# Fitting a nanobody to a bacterial copper chaperone

An asparagine stands out on the helical face of this target, a bacterial copper chaperone, offering a polar amide beside a patch of small alanines.

Target sequence: MITLTIPNMTCGGCAKSVTKALLNVDAQAQIETDPTTRKVQVKSNIEESTLRTALSAAGYPADPA

Starting nanobody: QVQLVESGGGLVQAGGSLRLSCVVSGSISSNVVMGWYRQAPGKQRELVAAIYSSPRAEYVDSVKGRFTISKDNAKKTVYLQMNSLKPEDTADYFCNLLDFDSDSGNVWGQGTQVTVSS

A model of the two together, with the target as the first chain:
């Protein structure tokens, strides 16, 4: 389980796009988003760096670890 | 319906270069991410590079500085320029399109094999 902070995830629509981007990398990922805090919790077997790359490509880069 | 057709794979010596092409047929919305994934024998398919509707390009660490993703909207084509190829780059390479505005907007190509000999 990792927690990412995504400053561009400002609303529910943005959170849906973040969720789609992560599921495209890992269809089995468990994802919780909170646009109020800009935080996403992800449970996935995929490397964190790959998840971050997918988010950046979608326009939702996560803050550095 | 959208279809993706990859080409440009083949056998190349280590240190060599290949350019993969992915041609998109059908209607594409403006809110998509396209990417290249690869799958080596016995491994899970992994993201290599992705490009959003604006020309924001992102890469996994293992290919940064060696691979370049680009797109030509007029030709509806996405490219992956692969330079300084290594044997560990050997895999089937798949083009992917994720449409954020469509419920069924996740499309995969058939793949193109890249083999890098040492």
């Amino acid at each position: 389980m990792i927690t990412l902070t995504i400053p561009n995830m400002t609303c529910g629509g943005c959170a849906k796009s973040v969720t789609k981007a992560l599921l495209n990398v890992d269809a089995q990922a468990q994802i919780e988003t909170d646009p109020t805090t800009r935080k996403v919790q992800v449970k996935s077997n995929i490397e964190e760096s790959t998840l971050r790359t997918a988010l950046s490509a979608a326009g939702y880069p996560a803050d550095p670890a | 319906q959208v279809q993706l057709v990859e080409s440009g794979g083949g056998l190349v010596q280590a240190g060599g270069s290949l350019r993969l092409s992915c041609v998109v047929s059908g209607s594409i919305s403006s809110n998509v991410v396209m990417g290249w994934y690869r799958q080596a024998p016995g491994k899970q398919r992994e993201l290599v590079a992705a490009i959003y509707s604006s020309p924001r390009a992102e890469y996994v660490d293992s290919v940064k500085g060696r691979f370049t993703i680009s797109k030509d909207n007029a030709k509806k084509t996405v490219y992956l320029q692969m330079n300084s190829l290594k044997p560990e780059d050997t895999a089937d390479y798949f083009c992917n399109l994720l449409d954020f505005d469509s419920d069924s907007g996740n499309v995969w190509g058939q793949g193109t094999q890249v083999t890098v000999s040492s």

All structures and binding effects here are model predictions, and experiments might show something different. Numbering runs sequentially along each chain, without an antibody scheme, and every mutation is in the binder.

That asparagine, target Asn24, initially hydrogen-bonds with binder Tyr37 in the framework and with Asn96 and Asn106 in CDR3. The CDR1 and CDR2 loops lie by target Ala57 and Ala58. Each round mutates the reference, meaning the best design so far, and its mutations are kept only if it improves on that design.

## CDR3 and its neighbours across the helices

Round 1 makes D99W and F100Y in CDR3. Binder Asp99 grazes target Lys20, while Phe100 rests against target Ser17, Lys20, Ala21 and Ala58. True or false: this variant no longer binds as well as the reference.

Prediction: True, it binds less well. No reliable pose emerges. The added bulk may fit poorly, but neither mutation can be singled out.

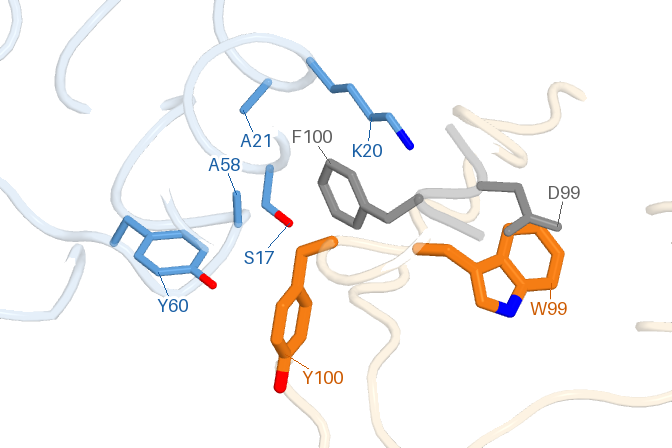
F100Y and D99W, with old side chains gray, new ones orange, and target Ser17, Lys20, Ala21, Ala58 and Tyr60 blue. Only one of the repeated predictions is pictured each time, with dashes for its possible hydrogen bonds; the discussion ignores those that don't recur across predictions.

Round 2 pairs V33M with F100I. Binder Val33, in CDR1, touches target Ala57, and Phe100 covers the patch around target Ala21. Could these mutations give a tighter hold?

Prediction: No, the hold stays similar. Met33 reaches target Ala57 and Ala58. Ile100 contacts target Ser17 and Ala58, with backbone hydrogen bonds to Ser17 and Lys20. Other hydrophobic shapes seem acceptable here.

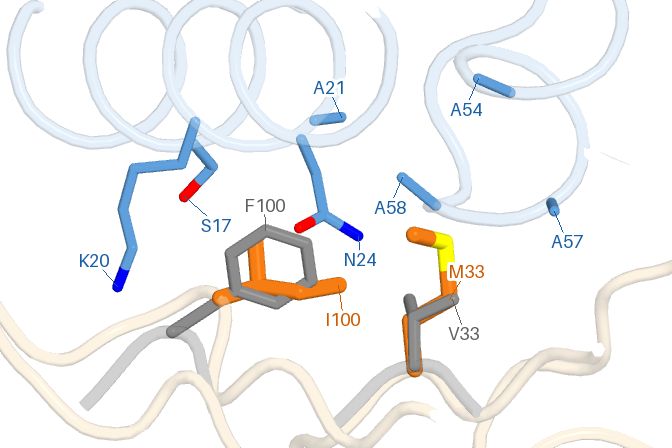
F100I and V33M near target Ser17, Lys20, Ala57 and Ala58.

Round 3 combines Y59D in CDR2 with L98V in CDR3. Binder Tyr59 brushes target Thr53, and Leu98 lies against target Lys20 and Asn24. Is this variant a poorer binder than the reference?

Prediction: Yes, a poorer binder. Its placement is uncertain. Valine may lack leucine's reach, although the new charge could also be responsible.

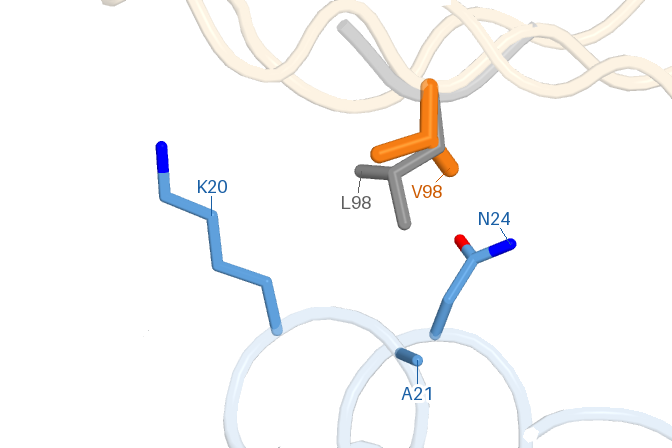
L98V, overlaid on the reference pose, beside target Lys20, Ala21 and Asn24.

Round 4 makes E58R and L98Q. Binder Glu58, in CDR2, meets target Ser56 and Ala57, while Leu98 meets target Lys20 and Asn24. True or false: binding falls below that of the reference.

Prediction: True, it binds less well. There is no dependable pose. Both replacements of Leu98 accompany a setback, suggesting that its packing matters, but neither is tested alone.

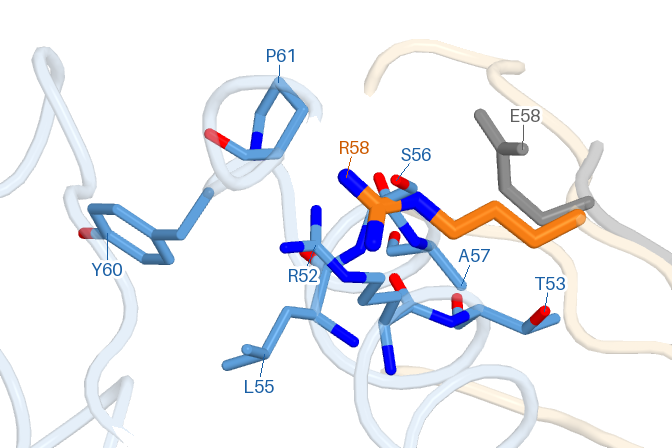
E58R, overlaid on the reference pose, near target Thr53, Ser56 and Ala57.

## CDR2 and the alanine patch

Round 5 makes A50L in CDR2, where binder Ala50 only just reaches target Ala57. Could leucine tighten the hold?

Prediction: No, a looser hold. The binder cannot be placed with confidence, perhaps because leucine needs more room than the facing helix leaves.

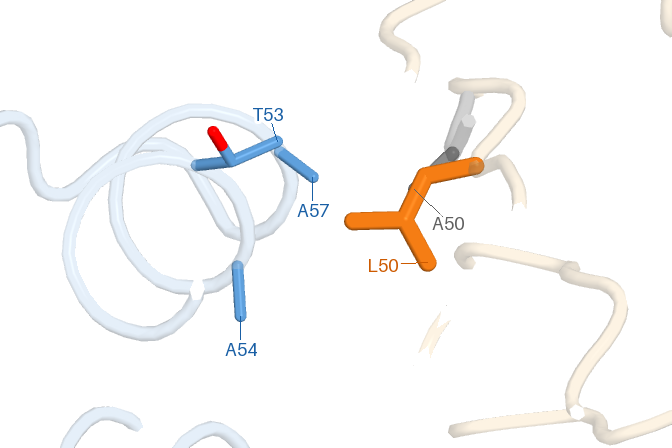
A50L facing target Thr53, Ala54 and Ala57.

Round 6 makes Y52N in CDR2, where binder Tyr52 leans on target Ala58. Is this variant a poorer binder than the reference?

Prediction: No, it is a far better binder, and becomes the reference. Asn52 hydrogen-bonds to the backbone of target Ala57, and binder Asp99 gains a backbone hydrogen bond to target Lys20. Alanine offers polar partners only through its backbone, which a short amide probably reaches more comfortably than a bulky ring.

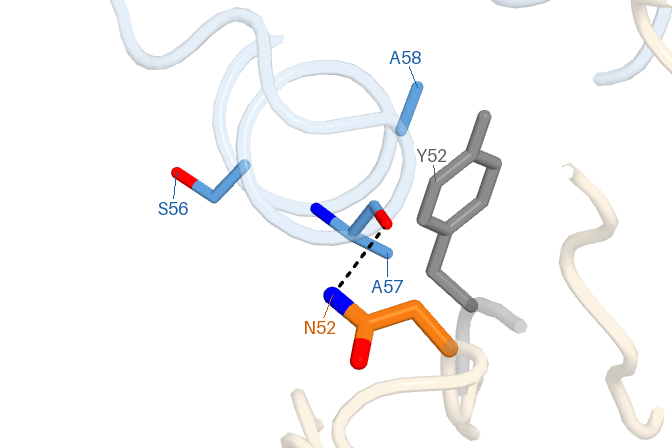
Y52N beside target Ser56, Ala57 and Ala58.

## The loops around target Lys20 and Ala57

Round 7 makes E58Q and D99Q. Binder Glu58 touches target Ser56 and Ala57, and Asp99 has its backbone bond to target Lys20. True or false: with these amides, the binder falls behind the reference.

Prediction: True, it binds far less well. Both glutamines keep the old contacts, so these do not explain the drop. Lost negative charge may contribute, perhaps near target Lys20.

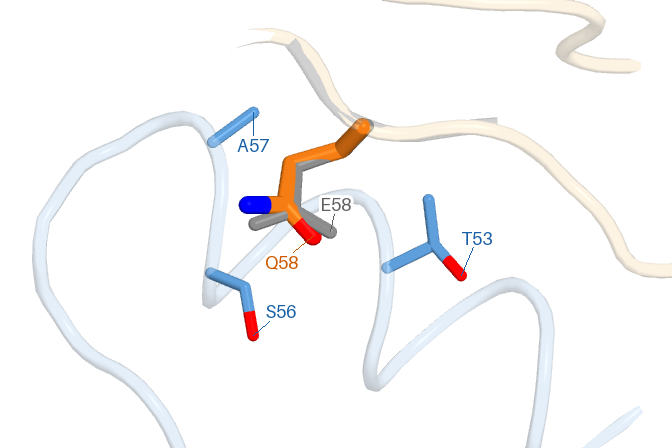
E58Q beside target Thr53, Ser56 and Ala57.

Round 8 joins F100I to G105Q in CDR3. Binder Phe100 covers target Ser17, Lys20, Ala21 and Ala58, while Gly105 skims Lys20. Could the pair give a tighter hold?

Prediction: No, the hold stays similar. Ile100 sits against target Ser17, Ala21 and Ala58, with a backbone hydrogen bond to Ser17, and Gln105 finds no lasting partner. The aromatic ring again appears dispensable.

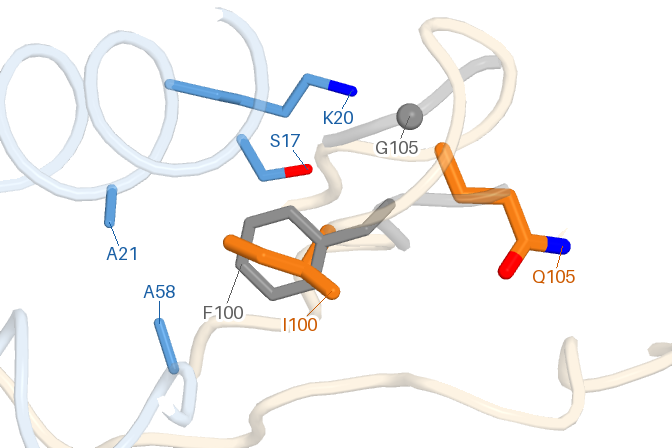
F100I and G105Q with target Ser17, Lys20, Ala21 and Ala58.

Round 9 makes V33P and S102R. Binder Val33 now touches target Ala57 and Ala58, and Ser102, in CDR3, grazes target Lys20. Is this variant a poorer binder?

Prediction: Yes, a far poorer binder. No trustworthy pose results. Proline might distort CDR1, or arginine might repel target Lys20.

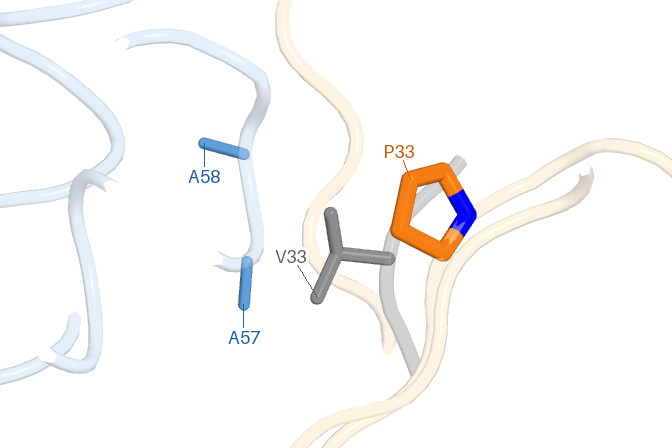
V33P beside target Ala57 and Ala58.

Round 10 makes N52I and E58L. Binder Asn52 bonds to the backbone of target Ala57, and Glu58 rests on target Ser56 and Ala57. True or false: this variant no longer matches the reference.

Prediction: True, it binds far less well. Its pose is unresolved. Isoleucine's side chain cannot replace the hydrogen bond, a plausible cause, though Leu58 may share the blame.

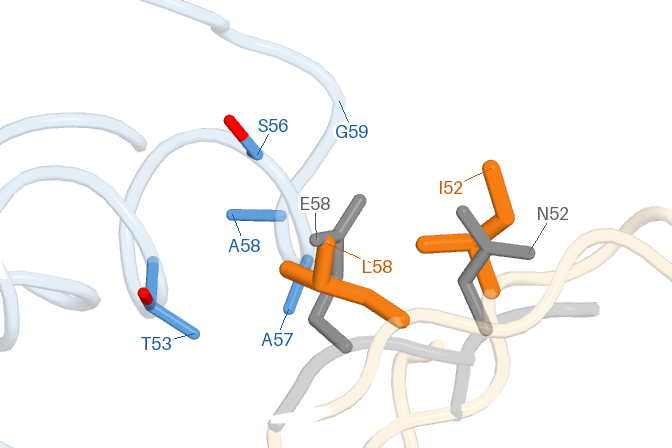
E58L and N52I near target Thr53, Ser56, Ala57 and Ala58.

## Around target Asn24

Round 11 combines E58Q with N106R. Binder Glu58 contacts target Ser56 and Ala57, and Asn106 hydrogen-bonds to target Asn24. Could these mutations tighten the hold?

Prediction: No, a much looser hold. Gln58 keeps the same contacts, while Arg106 lies against target Asn24 and bonds to the backbone of target Leu23. The backbone bond to target Lys20 shifts from binder Asp99 to Phe100. E58Q now features in two large losses, but is never isolated.

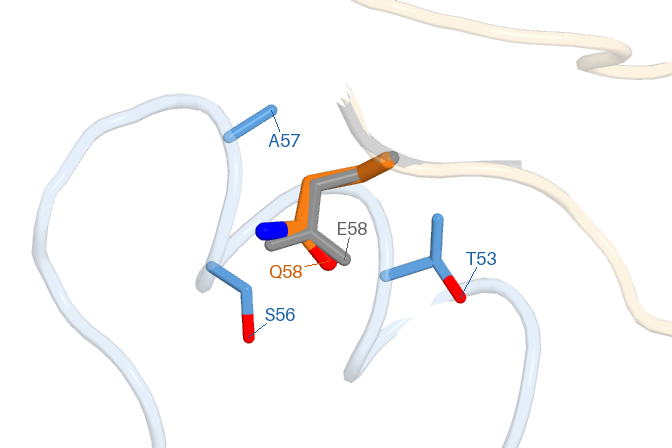
E58Q with target Thr53, Ser56 and Ala57.

Round 12 makes N96K and S102W. Binder Asn96 hydrogen-bonds to target Asn24, and Ser102 brushes target Lys20. Is this variant a poorer binder than the reference?

Prediction: Yes, a far poorer binder. Lys96 bonds to both the side chain and backbone of target Asn24, while Trp102 makes no stable contact. Binder Asn106 loses its bond to Asn24, and contacts rearrange around target Lys20, Ser56 and Ala57. The longer lysine may make its bonds at its neighbours' expense, though tryptophan could also contribute.

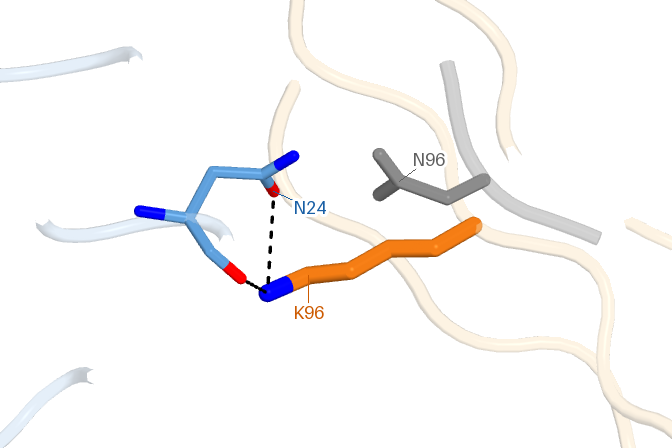
N96K beside target Asn24.

Round 13 makes Y59L and N106P. Binder Tyr59 lightly touches target Thr53, and Asn106 bonds to target Asn24. True or false: the binder no longer binds as well as the reference.

Prediction: False; it binds better now, and both mutations join the reference. Leu59 and Pro106 only graze those same partners, but binder Asn52 gains packing against target Ala57, and Glu58 gains a hydrogen bond to target Ser56. Proline may stiffen CDR3, or leucine may help CDR2 settle.

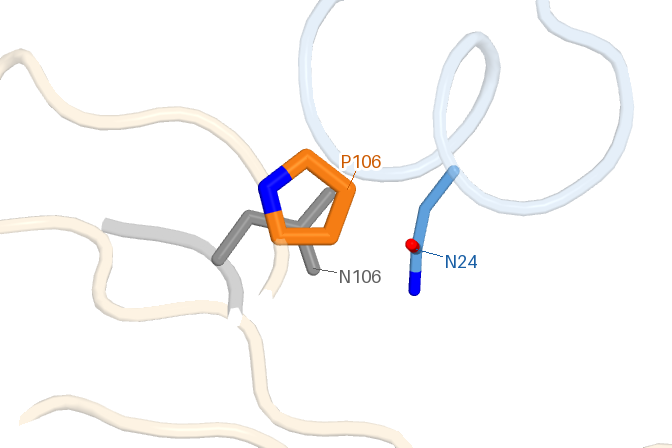
N106P beside target Asn24.

## The helix ends at target Ser17 and Ser56

Round 14 makes N52D and R56K in CDR2. Binder Asn52 and Arg56 both touch target Ala57, with Asn52 bonding to its backbone. Could these mutations give a tighter hold?

Prediction: No, a much looser hold. Asp52 scarcely reaches target Ala57, while Lys56 bonds to the backbone of target Ser56. Aspartate cannot donate a hydrogen bond to a backbone carbonyl as asparagine can, a likely explanation, although R56K is not tested separately.

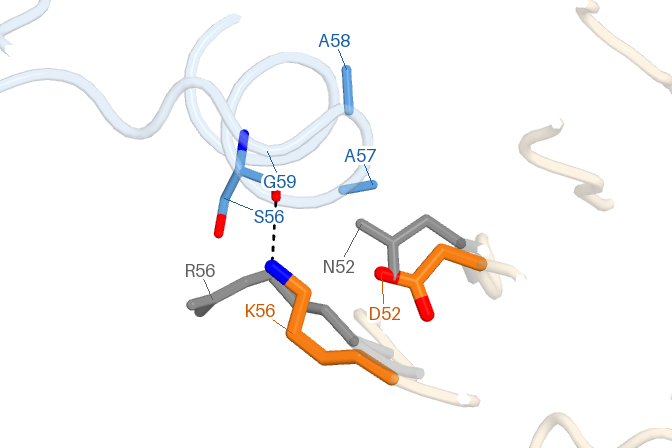
R56K and N52D near target Ser56, Ala57, Ala58 and Gly59.

Round 15 makes F100D, replacing the binder ring that covers target Ser17, Lys20, Ala21 and Ala58. Is this variant a poorer binder?

Prediction: Yes, a poorer binder. Asp100 hydrogen-bonds to target Ser17 and makes a backbone bond to Lys20, and binder Asp103 gains a salt bridge with target Lys16. However, position 100 leaves the alanines, and binder Val33 and Asn52 lose packing against target Ala57. The polar gains apparently cannot repay the lost nonpolar contact.

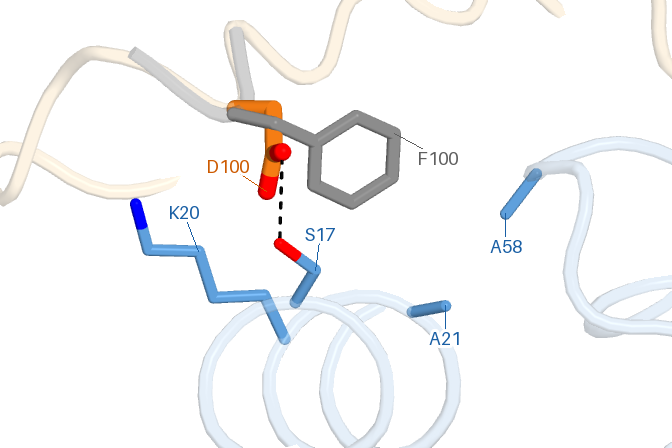
F100D among target Ser17, Lys20, Ala21 and Ala58.

Round 16 makes E58A. Binder Glu58 lies against target Ser56 and Ala57, hydrogen-bonding to the serine. True or false: with alanine, binding falls short of the reference.

Prediction: False; it binds about as well, and the reference stays. The new alanine touches target Thr53 and Ala57, while binder Arg56 reaches target Pro61 and binder Val60 reaches target Thr53. This packing may offset the missing bond.

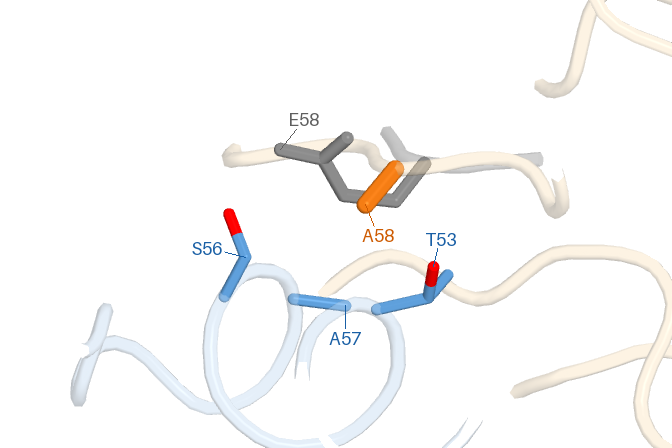
E58A beside target Thr53, Ser56 and Ala57.

Round 17 makes V33L and E58D. Binder Val33 touches target Ala57, as does Glu58, which also bonds to target Ser56. Could the pair tighten the hold?

Prediction: Yes, a tighter hold, and both mutations are kept. Leu33 spans target Ala57 and Ala58, and Asp58 retains glutamate's contacts while adding target Thr53. Binder Tyr37 and Asn52 gain bonds to the backbones of target Asn24 and Ala58 respectively. Binder Arg56 reaches target Pro61, although Phe100 leaves target Ala58. Together, the larger hydrophobe and shorter acid may seat the helix more snugly.

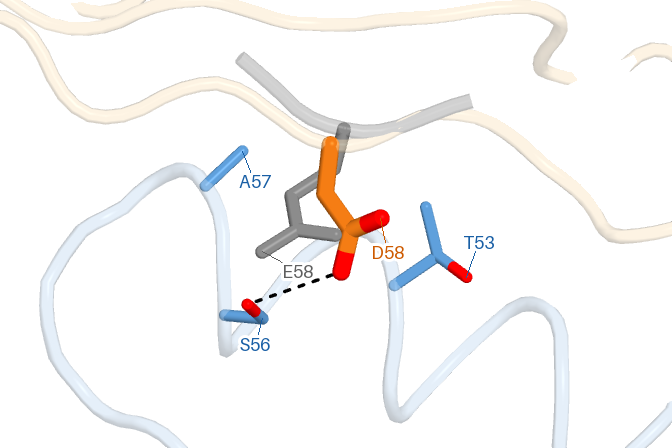
E58D beside target Thr53, Ser56 and Ala57.

## The whole interface

The best design carries V33L, Y52N, E58D, Y59L and N106P. It has a confidently modelled interface and is predicted to bind far better than the start.

Final sequence: QVQLVESGGGLVQAGGSLRLSCVVSGSISSNVLMGWYRQAPGKQRELVAAINSSPRADLVDSVKGRFTISKDNAKKTVYLQMNSLKPEDTADYFCNLLDFDSDSGPVWGQGTQVTVSS

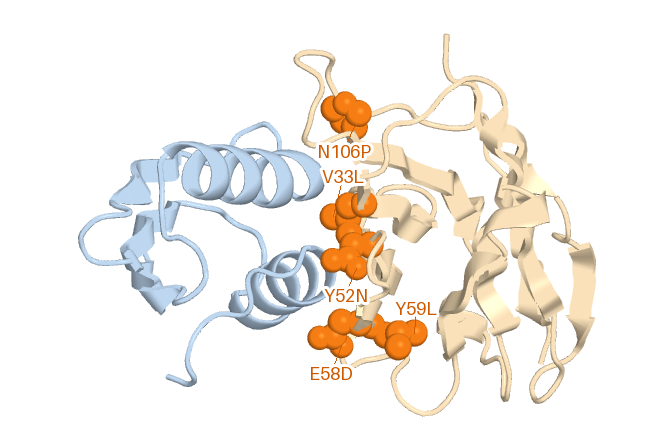
The final complex, with target pale blue, binder pale orange, and side chains that differ from the start as orange spheres.

The predictions most clearly favor asparagine at binder position 52, bonding to the backbone of target Ala57 and Ala58. Nearby, they favor an aliphatic side chain such as leucine at 33, a small one at 50, and a short acid at 58, where alanine is also tolerated. Binder Leu47 and Val60 support the helix around target Thr53, but are never varied.

On the other helix, the favored design keeps binder Tyr37 and Asn96 bonded to target Asn24, with Leu98 and Pro106 against it, Asp99 retained, and a hydrophobe at 100. The predictions disfavor leucine at 50 and aspartate at 100. Less certainly, since the evidence comes from paired mutations, they also disfavor proline at 33, glutamine at 58, lysine at 96 and bulky residues at 102.